# Interface mutations in a minibinder against the biopolymer transporter ExbD

Target, ExbD from Pseudomonadota: MPCCAATPCMMPAPRPDAPVFLTVKADHGLALGETNVTEDSLPDALAATTQGNRDARILLRADKTVDYGTLMGVMDQLRAAGYLKVAVVNLQKTGEGSMAP

Starting minibinder, 83 residues: SNSERESREERERYLRIIKIMQAWIDILIEKYPEEISEELRRKYRELKEEVEEAEKNPDAREKMEELPDEFLKLFLEILASAA

Here is the predicted structure of the unmutated complex.
Amino acid sequence: MPCCAATPCMMPAPRPDAPVFLTVKADHGLALGETNVTEDSLPDALAATTQGNRDARILLRADKTVDYGTLMGVMDQLRAAGYLKVAVVNLQKTGEGSMAP
Amino acid sequence: SNSERESREERERYLRIIKIMQAWIDILIEKYPEEISEELRRKYRELKEEVEEAEKNPDAREKMEELPDEFLKLFLEILASAA
């Protein structure tokens, strides 16, 4: 009985309807959740994360420095892979770039 | 000159971005036709015509800067409506 029964330690399985976060980094690298992926591996990583559910909701985030061309290229890959339930976050050109305290 | 070359390359980049959004809007209309209003569909048709005119007229540089922003706004509205 190493884990406390009343407190989940770190094993909440993703629910089938839980959103999947896809992040476009400033160096144009991609991250699915907290796992780094490439454009070549993105469809396989999405299938593994969603367990083949093309109706999974994807939250697409991009660093403020990512241009629309790069962002739209990622959108094109999502469409080609069949993931149409995409919400785009932080697509606007305005915002603070400072992250340092 | 370098200014004209850079504008022509930027125009081609904007057209590529617009084509991606068109592909998205087309499939969203196909998959979720009842979720997308006639007003949004009309705006999409108008923007498609404006893109075709801008492709024919290489001197439409300022229009090409406005079109991607208008297309993006429309795309985000359609995407939200289909969600």

The site on ExbD comprises a helix bearing Y68, M72, M75 and R79, a loop bearing L84 and K85, and a strand bearing V86 and V88. Binder helix 1 meets the target helix and loop through I17, I20, M21, A23, W24, I27 and K31. Binder helix 3 spans the target helix and strand through L72, F75, L76 and L79.

All structures and outcomes are computed rather than measured, and they may be mistaken. Each trial is compared with the parent, the best design up to that point.

## The target helix and its neighbouring loop

Trial 1, D69E with F75Y, ranks far lower than the starting design. Binder F75 lies against target M72 and M75, whereas the tyrosine gives up M72 and hydrogen-bonds to the backbone of target V86. Binder E69 reaches target Y68, but helix 1 loses contacts with target L78, R79 and L84. Accommodating the hydroxyl may disturb this nonpolar region, although neither mutation is isolated.

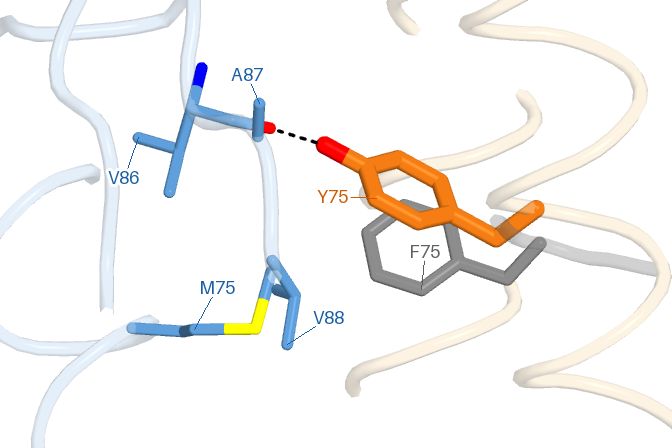
F75Y near target M75 and V86, with the old binder overlaid on the new pose; old side chains are gray, new ones orange and target residues blue. Only one of the repeated predictions is pictured each time, with dashes for its possible hydrogen bonds; some don't hold up in repeat predictions, and the text doesn't count them.

Trial 2 combines I17W, W24N, Y32T and D69Y and ranks far lower. The variant cannot be placed reliably on the target. In the parent, W24 hydrogen-bonds to the backbone of target M75 and sits among M75, L78, R79, L84 and V86. Asparagine is too small to fill that space, a plausible cause among the four changes.

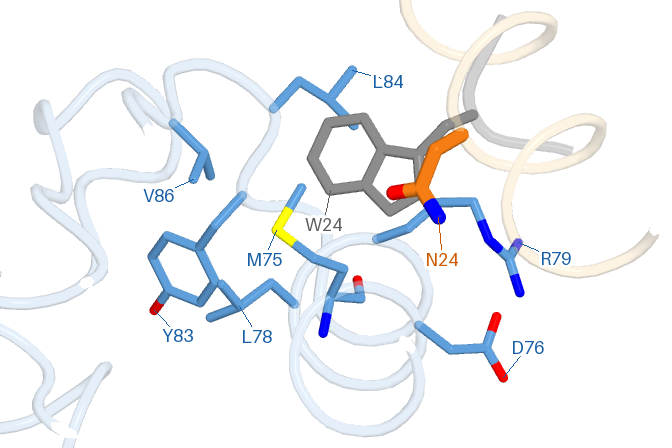
W24N overlaid on the parent's pose, among target M75, L78, R79, L84 and V86.

With A23Q, L72V and F75V, trial 3 ranks about level with the parent. Binder Q23 meets target R79 as alanine does. Binder V72 trades target Y68 and L91 for M72, and V75 only grazes target M75. A new hydrogen bond from binder D69 to target Y68 may offset the reduced packing.

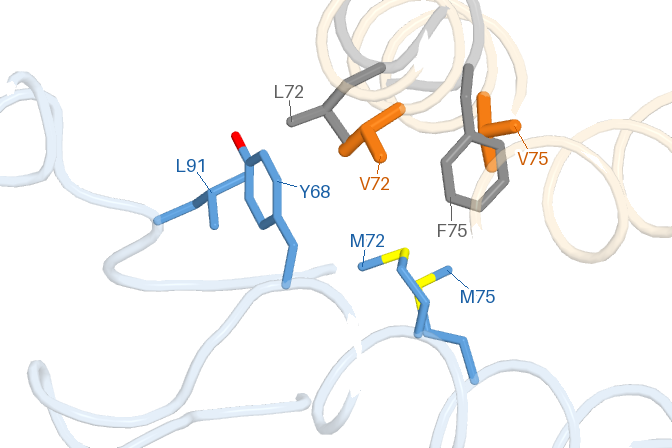
L72V and F75V beside target Y68, M72, M75 and L91.

Trial 4 introduces P68I, F75L and A83Q and ranks higher. Binder I68 rests against target Y68, where proline makes no lasting contact. Binder L75 touches target M72 and M75 more lightly than phenylalanine, and Q83 brushes target R57, K85 and V86. Added nonpolar cover for the tyrosine ring may contribute to the gain. All three mutations are carried forward.

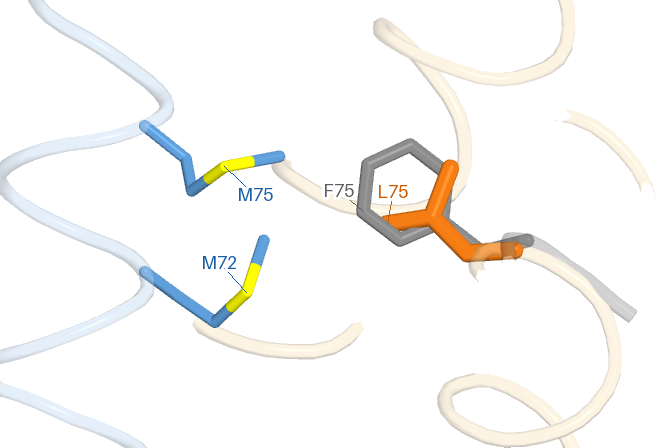
F75L beside target M72 and M75.

E30R and Y32F, in trial 5, leave the ranking essentially unchanged. Binder position 30 has no persistent target contact with either charge. Removing the hydroxyl at position 32 exchanges a glancing contact with target K85 for one with L84, consistent with a peripheral role in this parent.

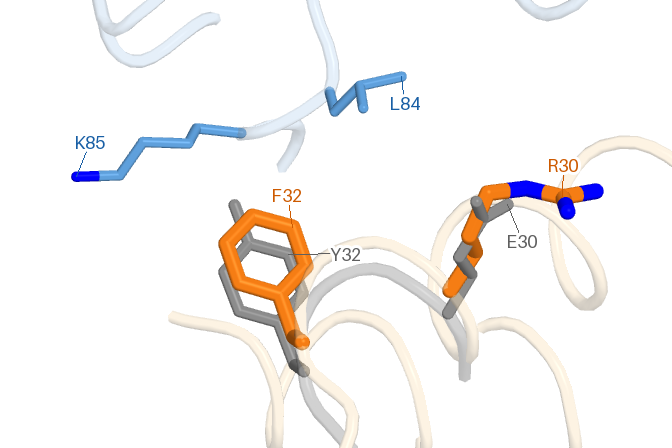
Y32F and E30R with target L84 and K85.

Trial 6, carrying I18L, I27A and K43R, also ranks alongside the parent. Binder positions 18 and 43 stay off the interface, and A27 still reaches target R79 and L84, suggesting that a small nonpolar group suffices there. Binder K31 gains a salt bridge to target D55 without a net benefit.

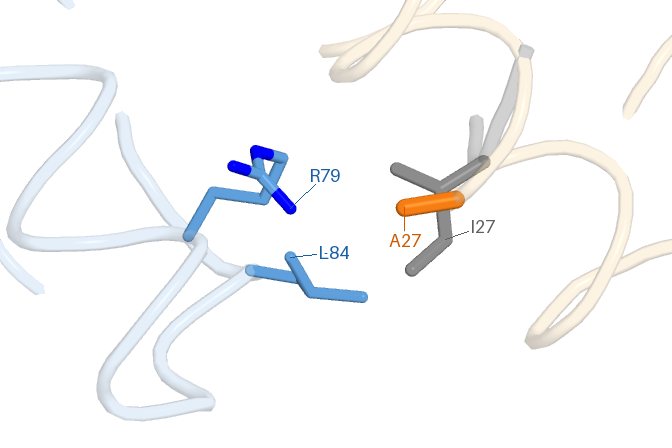
I27A beside target R79 and L84.

In trial 7, I20F, M21Y and W24D give a design that ranks far lower. No dependable binding geometry emerges. The parent's I20 and M21 both contact target M72, so larger rings could crowd the helix, while aspartate at 24 would put a charge in the tryptophan's largely nonpolar site.

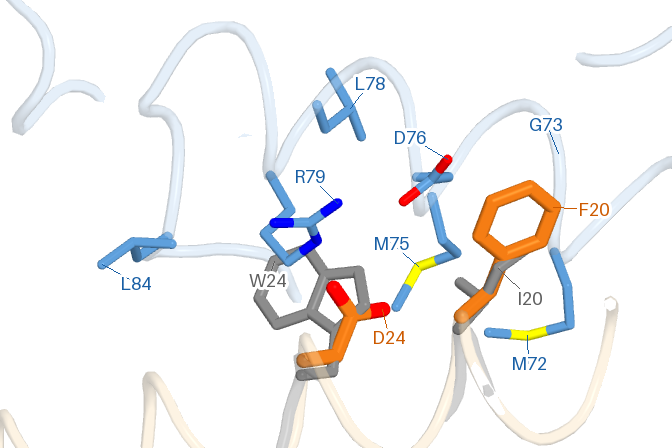
W24D and I20F overlaid on the parent's pose, near target M72, M75, D76 and R79.

Trial 8 makes W24M, L72F and Q83E and likewise ranks far lower. Its placement is too uncertain to assign new contacts. Methionine keeps binder position 24 hydrophobic but lacks the broad indole ring and the NH that bonds to target M75. Hydrophobicity alone may therefore be insufficient, though the accompanying mutations could contribute.

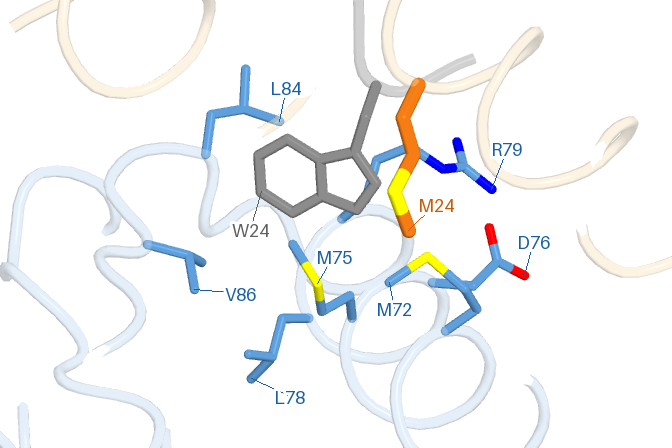
W24M with target M75, L78, R79, L84 and V86.

## Binder helix 3 and the target strand

The L75R and L79V pair of trial 9 ranks lower. Both parent leucines touch the target lightly. Binder R75 lies along target M75 and hydrogen-bonds to the L84 and V86 backbone, while V79 meets target R57, K85 and A87. The binder shifts, and its I17 leaves target Y68 and G69. The new bonds appear to come at the expense of packing along the target helix.

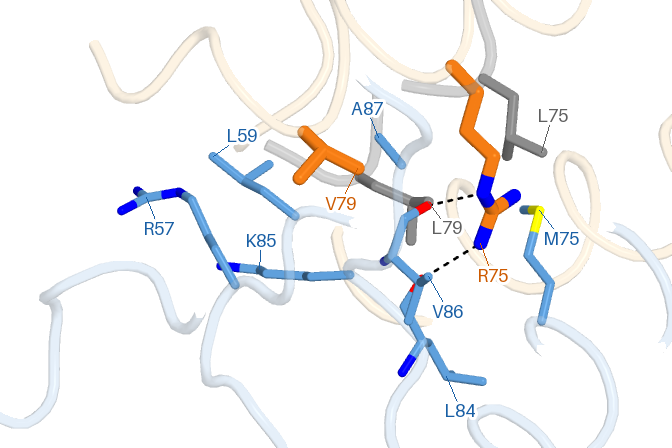
L79V and L75R near target R57, M75 and L84 to A87, with the old binder overlaid on the new pose.

Trial 10, D69S with L75F, shows no clear change in rank. Serine drops the salt bridge between binder D69 and target K93, while phenylalanine restores fuller contact with target M72 and M75. Binder Q83 also gains a backbone hydrogen bond to target K85. These effects may cancel, or each may be small.

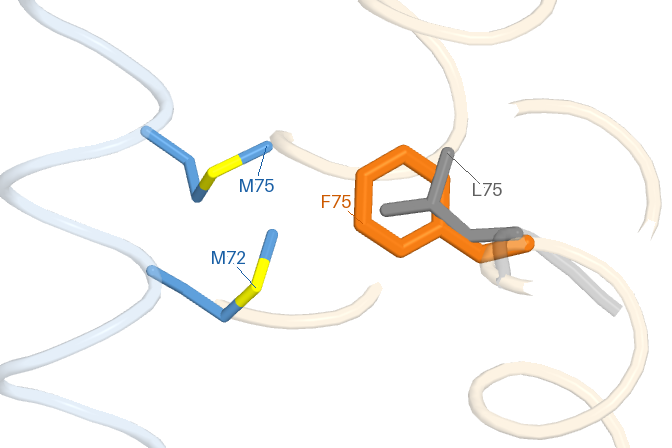
L75F beside target M72 and M75.

Trial 11 brings together W24D, K31Y, I68F and Q83S and ranks far lower. The prediction does not settle on a convincing complex. The mutations alter the parent's contacts with target Y68 and L84 as well as the tryptophan site, but replacement of binder W24 is the feature shared with the earlier variants that cannot be placed.

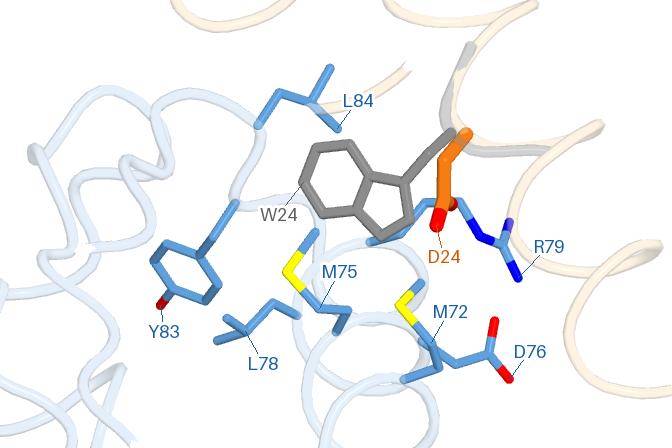
W24D overlaid on the parent's pose, near target M75, L78, R79 and L84.

With I68Y, L75I and Q83F, trial 12 ranks lower. Binder F83 gains a backbone hydrogen bond to target R57 and lies against L84 and K85, while binder I75 only skims target M75. The new tyrosine contacts target Y68 less closely than isoleucine does, and binder I17 loses that ring too. Poorer cover there may outweigh the gains at the loop.

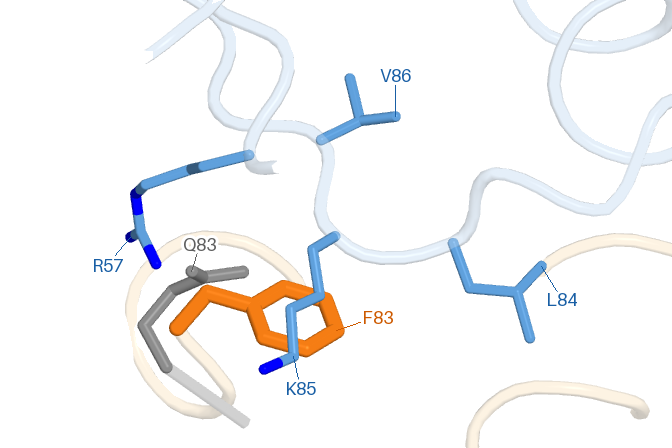
Q83F beside target R57, L84, K85 and V86.

Trial 13 introduces L72F, E77K, L79M and A82V and ranks higher. Binder F72 keeps leucine's contacts with target Y68 and L91 and adds L71 and M72. Binder M79 settles against target M75 and V86, which leucine merely brushes. Binder V82 forms a backbone hydrogen bond to target K85, while K77 stays off the interface. Fuller hydrophobic packing is a likely contributor, but no single mutation can be credited. All four enter the parent.

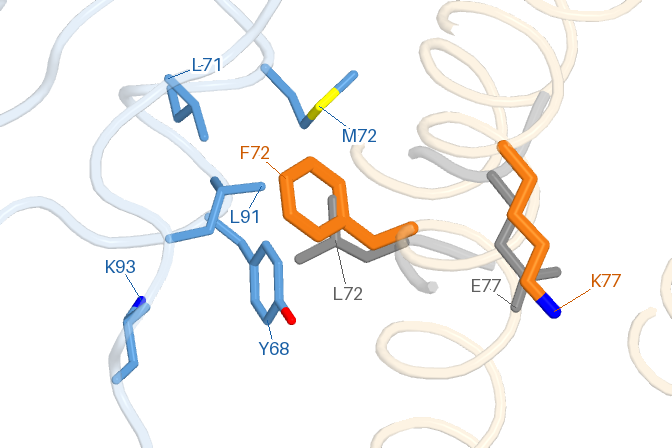
L72F and E77K with target Y68, L71, M72, L91 and K93.

## Binder helices 1 and 3 across the site

I27Q with L28N, trial 14, ranks lower than the new parent. Binder Q27 retains target R79 and L84, and N28 remains at the edge of L84, but the bond from binder V82 to target K85 disappears. Since alanine is tolerated at 27 in trial 6, polar amides beside the target leucine seem a likelier problem than the loss of isoleucine's bulk.

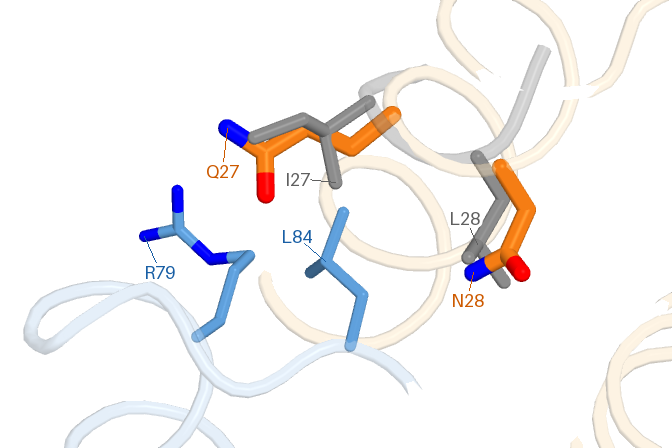
I27Q and L28N beside target R79 and L84.

Trial 15 combines I17L, M21P, I68V and M79F and also ranks lower. Binder F79 adds target V88 to its contacts, and L17 and V68 both retain target Y68. However, binder L17 loses target G69, P21 loses target Y68, and the bond to target K85 is absent. Proline, which lacks a backbone NH, may also destabilize helix 1.

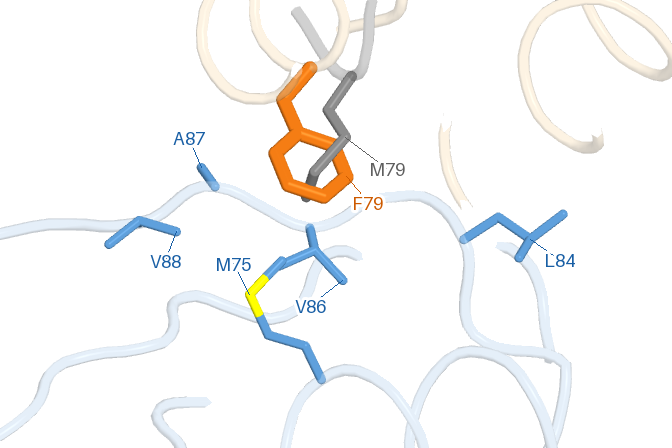
M79F near target M75, V86 and V88.

In trial 16, the A23F, I68V and L76Y variant ranks far lower. Binder F23 and V68 keep their respective target partners, R79 and Y68, and Y76 extends from target V88 to L91. Binder M21 loses target Y68, and V82 loses its bond to target K85. These modest differences do not readily explain so large a drop.

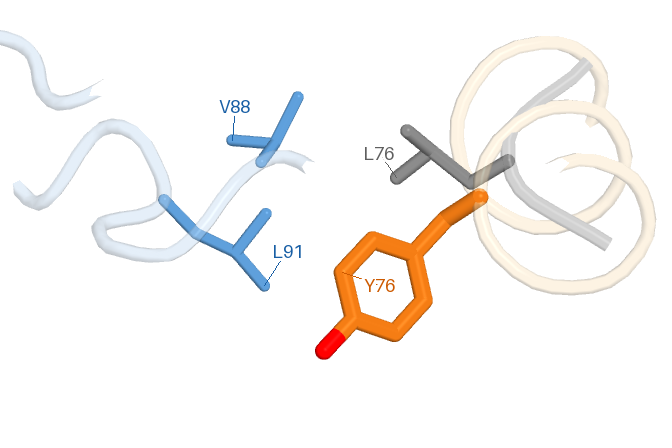
L76Y beside target V88 and L91.

Trial 17, S7R with M64L, ranks higher. Neither binder position makes sustained contact with the target before or after mutation, so the interface offers no explanation. An effect on the binder's own helices is possible. Both mutations are retained.

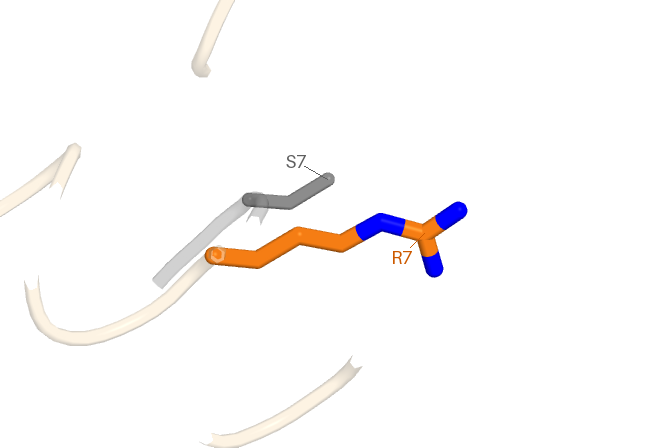
S7R, with no target residue near enough to be drawn.

With D69R and L75E, trial 18 ranks far lower. Arginine forfeits the hydrogen bond from binder D69 to target Y68, and glutamate brings a charge near the nonpolar target residues M75, V86, A87 and V88. The binder moves, and helix 1 loses contacts with target Y68, D76 and R79. As with arginine in trial 9, a charge at binder position 75 may be hard to accommodate.

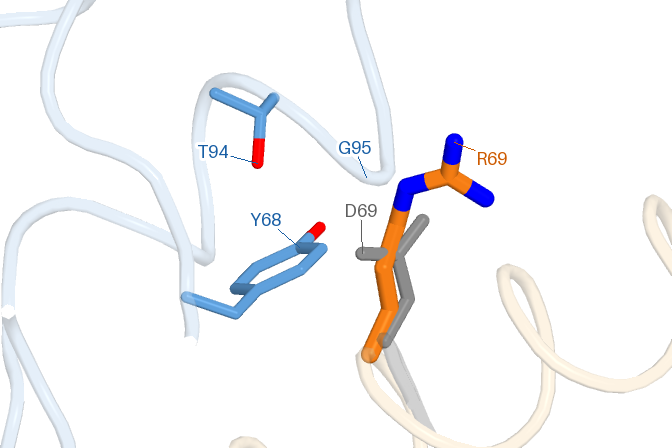
D69R near target Y68, T94 and G95, with the old binder overlaid on the new pose.

Trial 19 makes M21S, L28R and L76Q and ranks far lower. Binder M21 covers target Y68 and M72, whereas serine scarcely reaches M72. Binder Q76 keeps little of leucine's contact with target V88, and R28 only skirts target L84 to V86. Hydrogen bonds to target K85 and R57 also vanish. Replacing three hydrophobic side chains with polar ones probably erodes packing across the site.

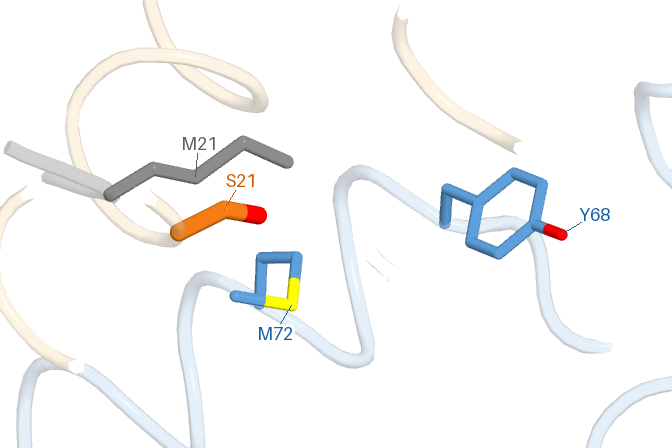
M21S beside target Y68 and M72.

## The complete interface

The best design is that of trial 17, which ranks far higher than the start and has a confidently predicted interface. It carries S7R, M64L, P68I, L72F, F75L, E77K, L79M, A82V and A83Q.

Final minibinder: SNSERERREERERYLRIIKIMQAWIDILIEKYPEEISEELRRKYRELKEEVEEAEKNPDAREKLEELIDEFFKLLLKIMASVQ

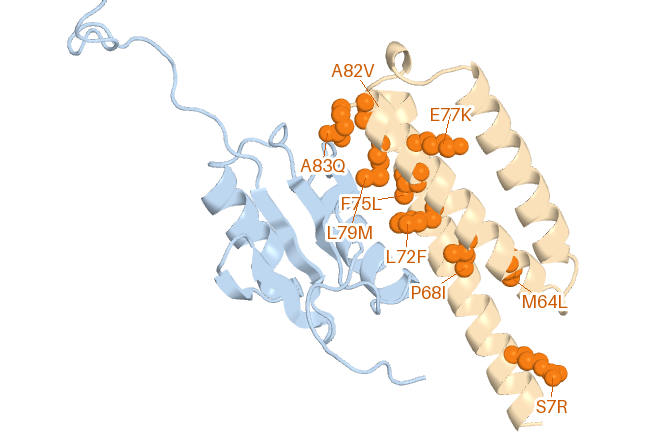
The final complex, with the target pale blue, the binder pale orange and side chains that differ from the start as orange spheres.

The predictions favor tryptophan at binder position 24, lodged between the target helix and loop and hydrogen-bonded to the backbone of target M75. Every variant without it ranks far lower, although each has other mutations too. Around it they favor hydrophobic cover: binder I17, I20, M21, I68 and F72 over the target helix near Y68 and M72, binder M79 against target M75 and V86, and binder L76 against target V88. Binder position 75 accepts leucine or phenylalanine, and position 27 isoleucine or alanine. At the rim, the favored design has hydrogen bonds from binder D69 to target Y68, V82 to target K85, and Q83 to target R57 and V86.

Judging from combined mutations, the predictions disfavor charge or tyrosine at binder position 75, proline at 21, and polar replacements at 21, 27, 28 and 76. They favor added contacts mainly when the packing along the target helix is preserved.